The target is a CENP-V/GFA domain-containing protein from Chaetothyriales, possibly a single domain of it.

Target sequence: MPSGSCFCGNIKVEYTGDPAMTALCHCADCRKISGGLYSYNIVVPSSNFTVSDGTPKEISKTADSGKTIINGFCPECGTTLYRYGDSFGGKDGMRIIKAGILDDVGVINSNKPGVELFAPERVKWVASVDGAAQKEAM

Starting nanobody, numbered sequentially along the chain: EVQLVESGGGLVQAGGSLRLFCAASGFIVSDYIIAWLRQAPGKRREWVALINIDDKTFYADSVKDRFTISRDNAKNTVSLQMNSLKPEDTAIYFCARFSFDQAALWGQGTQVTVSS

Every structure and every effect on binding described here is predicted by computer, not measured.

What does I53K+S99G+A103K do to the starting design? Predicted binding stays about the same. In CDR2, K53 gives up isoleucine's packing against the target's V115 and K135. In CDR3, G99 loses serine's hydrogen bonds to target S87, while K103 settles against target K67. Gains and losses may cancel, and the starting design remains the running best.

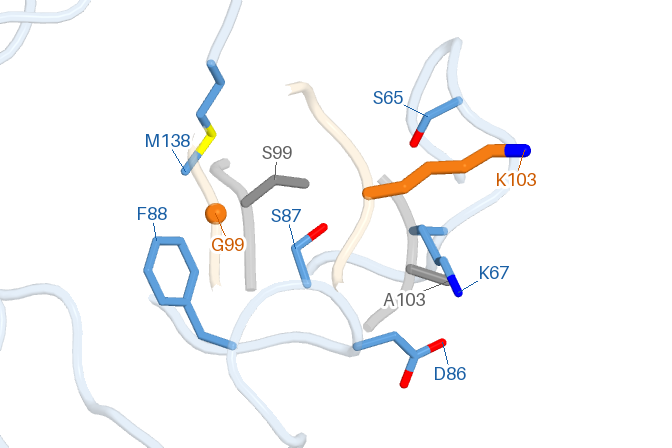
S99G and A103K near target K67, S87 and M138, with old side chains in gray, new ones in orange and target residues in blue. Throughout, dashed lines are the polar contacts of just the one model drawn; some don't hold up in repeat predictions, and the text doesn't count them.

How does R97I+S99N+D101S fare? The design is predicted to bind more weakly and is set aside. These CDR3 replacements alter S99, which hydrogen-bonds to target S87, and D101, which meets target K67 and F118; R97 only grazes the target. No reliable bound structure emerges, so the cause stays uncertain.

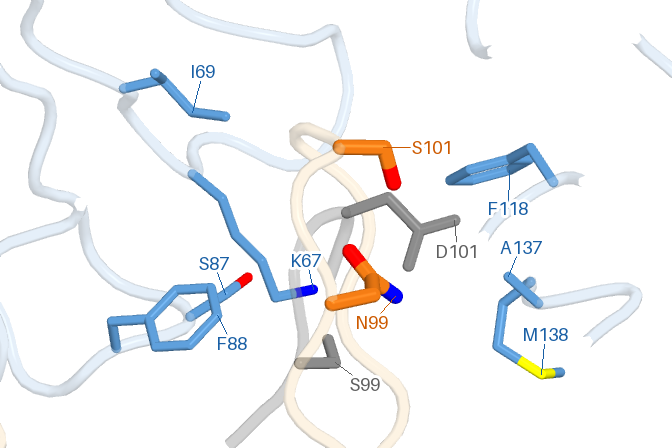
D101S and S99N near target K67, S87 and F118.

What about L50D+N52D+D101I? Much weaker binding is predicted, again without a trustworthy structure, and the step is dropped. In the running best, CDR2's L50 lies against target A20 and M94, and N52 hydrogen-bonds to A20's backbone. Aspartate plausibly suits neither role, being charged and unable to donate a side-chain hydrogen bond, though D101I may contribute too.

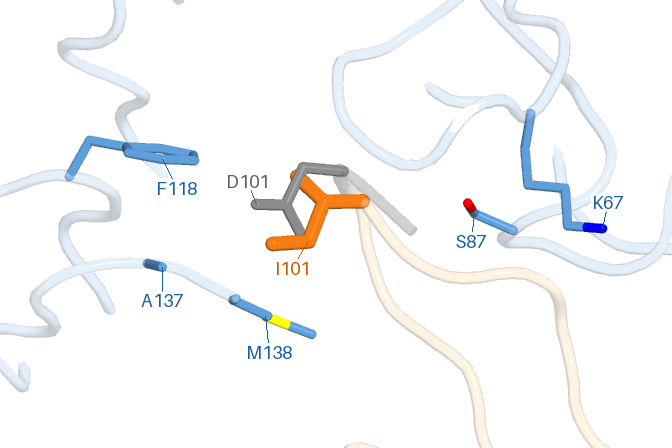
D101I near target K67, F118 and M138.

Does F100M+A103P change the picture? Predicted binding is essentially level, so the running best stands. The binder's F100 occupies a hydrophobic patch formed by target M21, F88, I96, L117 and M138. Methionine, also nonpolar, keeps much of this but loses M21 and I96. P103 adds packing against target K67, which may compensate.

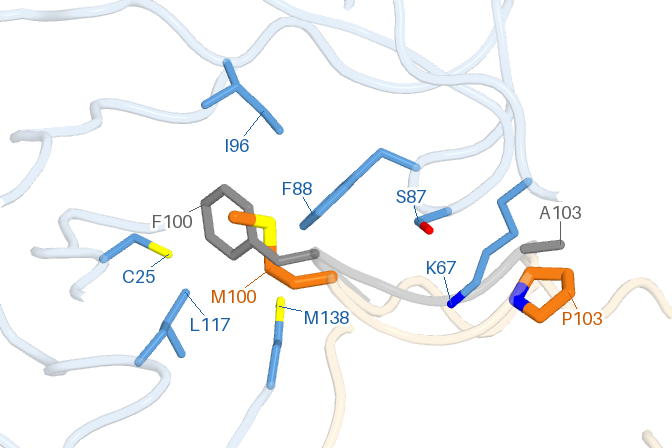
F100M and A103P near target K67, F88, I96 and L117.

What follows from L50M+F100Y+D101W? This version is expected to bind more weakly and is not kept. Y100 brings a hydroxyl to the hydrophobic patch, W101 adds bulk beside it, and M50 changes the side chain facing target A20 and M94. With no dependable model of the complex, none can be singled out.

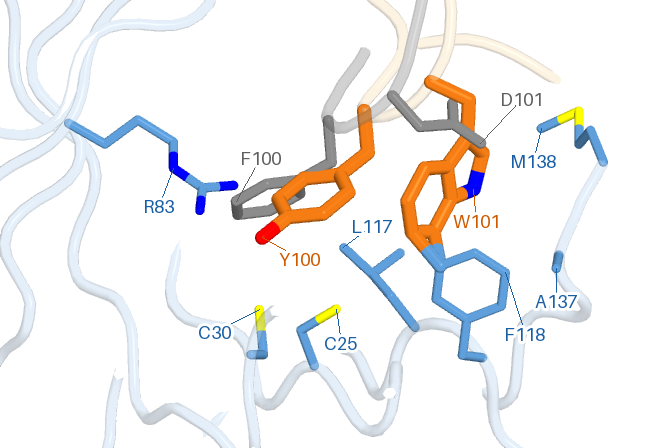
F100Y and D101W near target L117, F118 and M138.

What happens with F58W+Q102Y? Predicted binding hardly moves, and the starting design stays. In CDR2, W58 trades target D18 and P19 for P45 while keeping A20. The backbone of CDR3's Y102 gains a hydrogen bond to target S87, but the binder's S99 loses one there and its F98 leaves target G89 and M94. Contacts seem to be redistributed without net benefit.

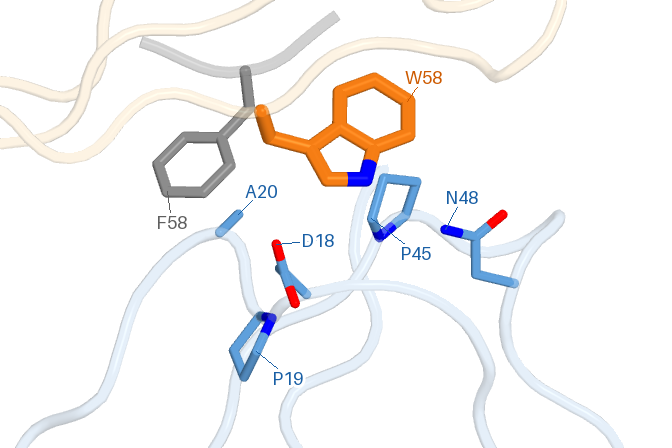
F58W near target D18, P19, A20 and P45.

And Y32F+F100W+Q102R? The design is predicted to bind more tightly and becomes the running best. W100 retains phenylalanine's partners, extends to target N41 and V43, and hydrogen-bonds through its backbone to target K67. R102 adds a backbone hydrogen bond to target S87, while CDR1's F32 loosens its contact with target M138. The larger indole probably fills the hydrophobic patch better, although this step does not isolate it.

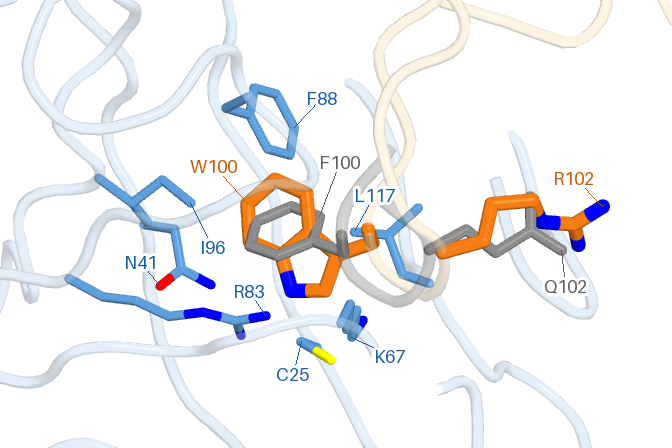
F100W and Q102R near target N41, K67, F88, I96 and L117.

Where does F98L+A104G lead? It leads to weaker predicted binding and is discarded. CDR3's F98 spans target F88, G89 and M94, whereas the smaller leucine reaches only F88. G104 exchanges alanine's backbone hydrogen bond with target D86 for one with S87. Lost aromatic packing, glycine's flexibility or both could be responsible.

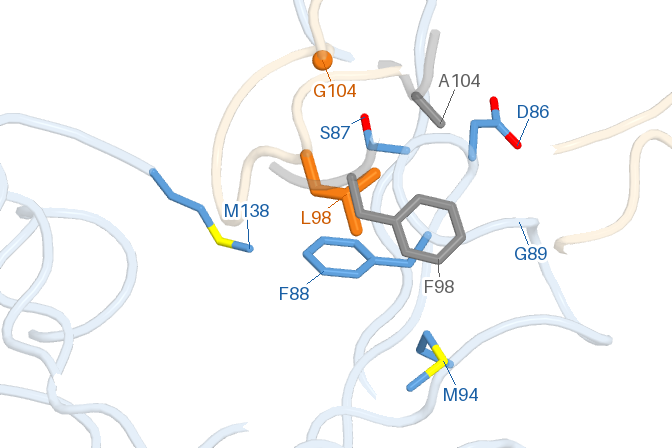
F98L and A104G near target D86, F88, G89 and M94.

What does F58L do alone? The nanobody is predicted to bind more tightly, so L58 joins the running best. Leucine touches target D18 and A20, just as phenylalanine does. Elsewhere, binder S99 gains a hydrogen bond to target M138's backbone, and binder I33 loses some packing. The local contacts do not explain the gain; a smaller side chain may simply fit more comfortably.

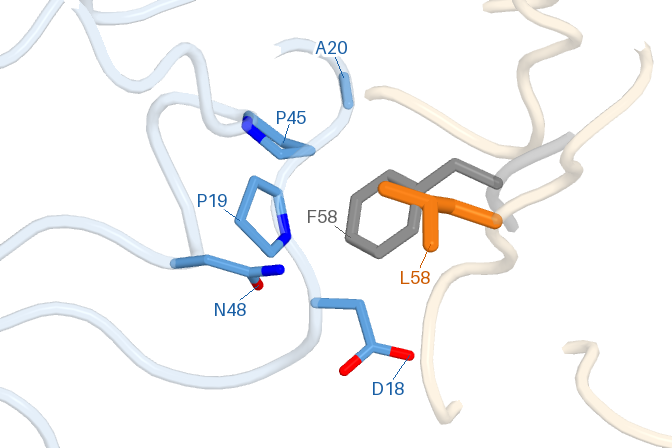
F58L near target D18, P19 and A20.

How does I53M+S99F+A104Q compare? It is predicted to bind far more weakly and goes no further. M53 reaches target M21, and Q104 still hydrogen-bonds to target D86. F99, however, exchanges serine's hydrogen bonds with target S87 and M138 for packing on M138. Glycine loses the S87 bonds in an earlier step without a net cost, so crowding may matter more than the missing bonds.

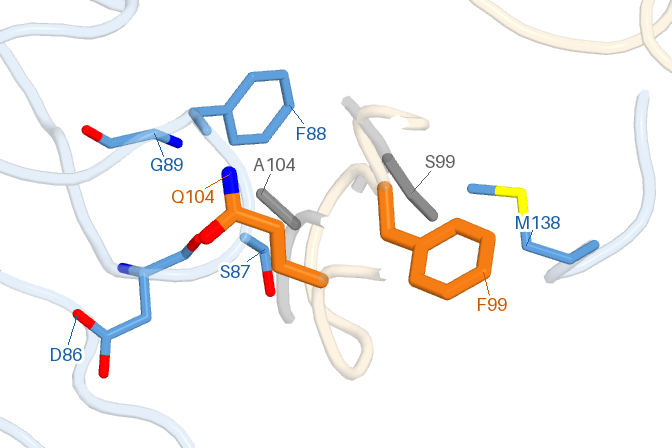
A104Q and S99F near target D86, S87 and M138.

What comes of I53V+D101P+R102N? Predicted binding weakens, leaving the running best unchanged. V53 makes no lasting contact. P101, lacking a backbone NH, loses aspartate's backbone hydrogen bond with target M138. Although P101 and N102 both bond to target S87, binder W100 loses target M21 and V43, suggesting that the altered loop seats its tryptophan less well.

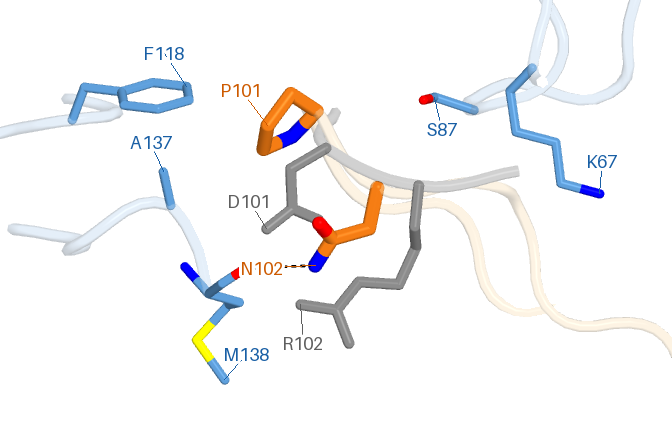
D101P and R102N near target S87, F118 and M138.

What is the effect of D54L+D55G? The design is predicted to bind much more tightly and takes over as the running best. Neither CDR2 aspartate holds a steady contact with the target. L54 now packs against target G114, while G55 stays free. Binder K56 gains a hydrogen bond to target P19's backbone, and binder D101 packs against target F118. Shedding negative charge and adding glycine's flexibility may let the loop settle closer, but the replacements share the credit.

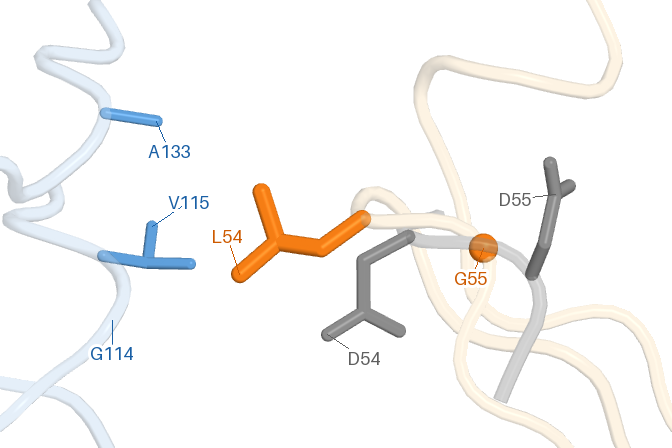
D54L and D55G near target G114, V115 and A133.

How does N52I+W100L+A104T turn out? Far weaker binding is predicted, and the step is not carried forward. I52 still touches target A20 but cannot make asparagine's hydrogen bond. L100 keeps target F88, I96 and L117 while losing M21, C25, N41 and V43. New hydrogen bonds, including T104's to the target backbone at S87 and G89, apparently do not make up the difference.

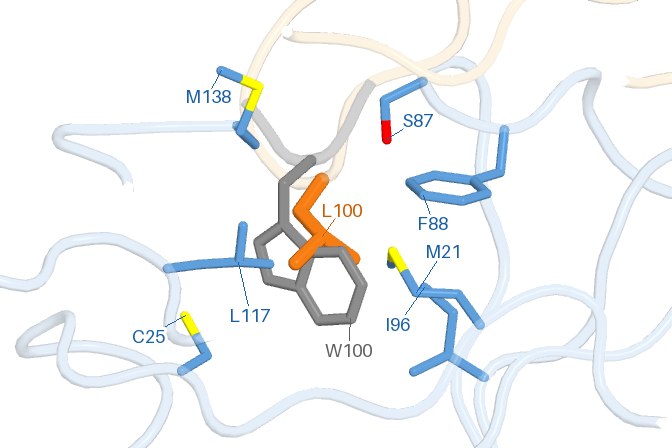
W100L near target M21, C25, F88, I96 and L117.

What if L58F restores the original residue? The nanobody is predicted to bind much more weakly, so leucine stays. Both side chains lie against target D18, P19 and A20, but with phenylalanine the binder's K56 loses its hydrogen bond to P19. The ring may hinder CDR2's approach, consistent with the earlier preference for leucine.

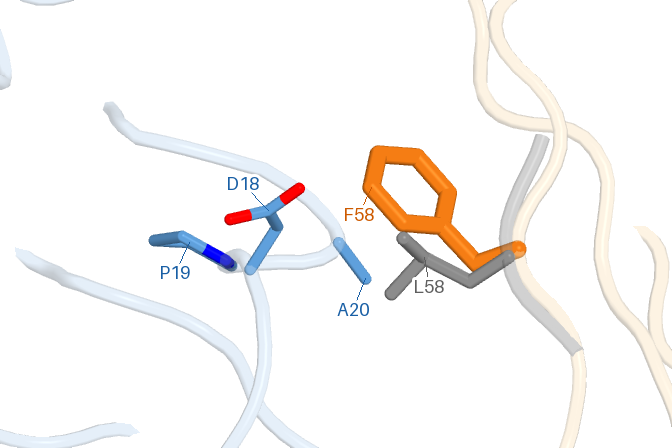
L58F near target D18, P19 and A20.

What does A103N+A104N bring? Predicted binding is weaker, and both alanines are retained. N103 only brushes target K67. N104 uses its side chain to hydrogen-bond to target D86, replacing alanine's backbone-to-backbone bond, and stops packing on target S87. Close backbone pairing may suit this target loop better.

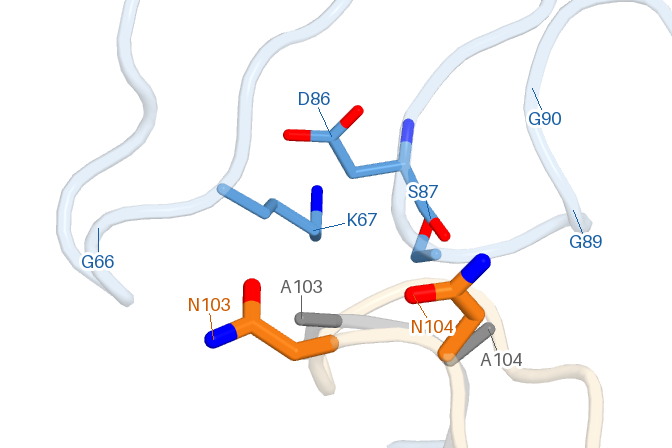
A104N and A103N near target K67, D86 and S87.

How does L58Y perform? It is predicted to bind more weakly than the running best and is set aside. Tyrosine covers target D18, P19 and A20 as leucine does, and hydrogen-bonds to P19's backbone, while binder K56 loses its own bond there. That substitute bond may explain why the penalty is smaller than with phenylalanine.

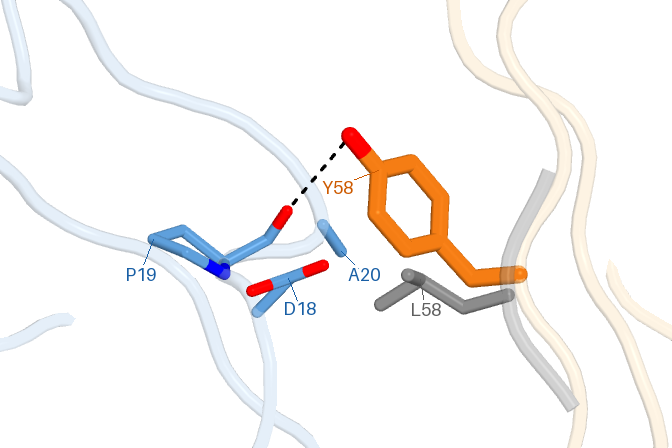
L58Y near target D18, P19 and A20.

Which design comes out best overall? It carries Y32F+D54L+D55G+F58L+F100W+Q102R, has a confidently modelled interface, and is predicted to bind much more tightly than the starting nanobody.

Final sequence: EVQLVESGGGLVQAGGSLRLFCAASGFIVSDFIIAWLRQAPGKRREWVALINILGKTLYADSVKDRFTISRDNAKNTVSLQMNSLKPEDTAIYFCARFSWDRAALWGQGTQVTVSS

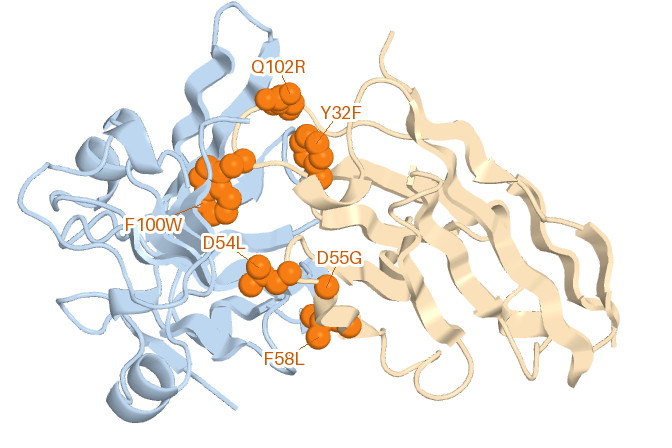
The whole final complex, with the target in pale blue, the binder in pale orange and side chains that differ from the start as orange spheres.

What, then, does this target want from a binder? In CDR3, the predictions favor a large hydrophobic residue at 100, with tryptophan reaching across target M21, V43, F88, I96 and L117. They also favor keeping F98 against target F88, G89 and M94, with small residues at 99 and 104 pairing with the target backbone at S87 and D86.

In CDR2, they favor nonpolar L50 against target A20 and M94, N52 bonding to A20's backbone, and leucine at 58 beside target D18 to A20. L54 with G55 is preferred to the aspartate pair. The framework adds a salt bridge from R44 to target D92 and packing of W47 against target P45, though neither position is varied.

The clearest thing to avoid is phenylalanine or tyrosine at binder position 58. Aspartates at 50 and 52, leucine at 98 or 100, bulk at 99, proline at 101 and larger polar residues at 104 all accompany weaker predicted binding too, but only in combinations, so those warnings are less certain.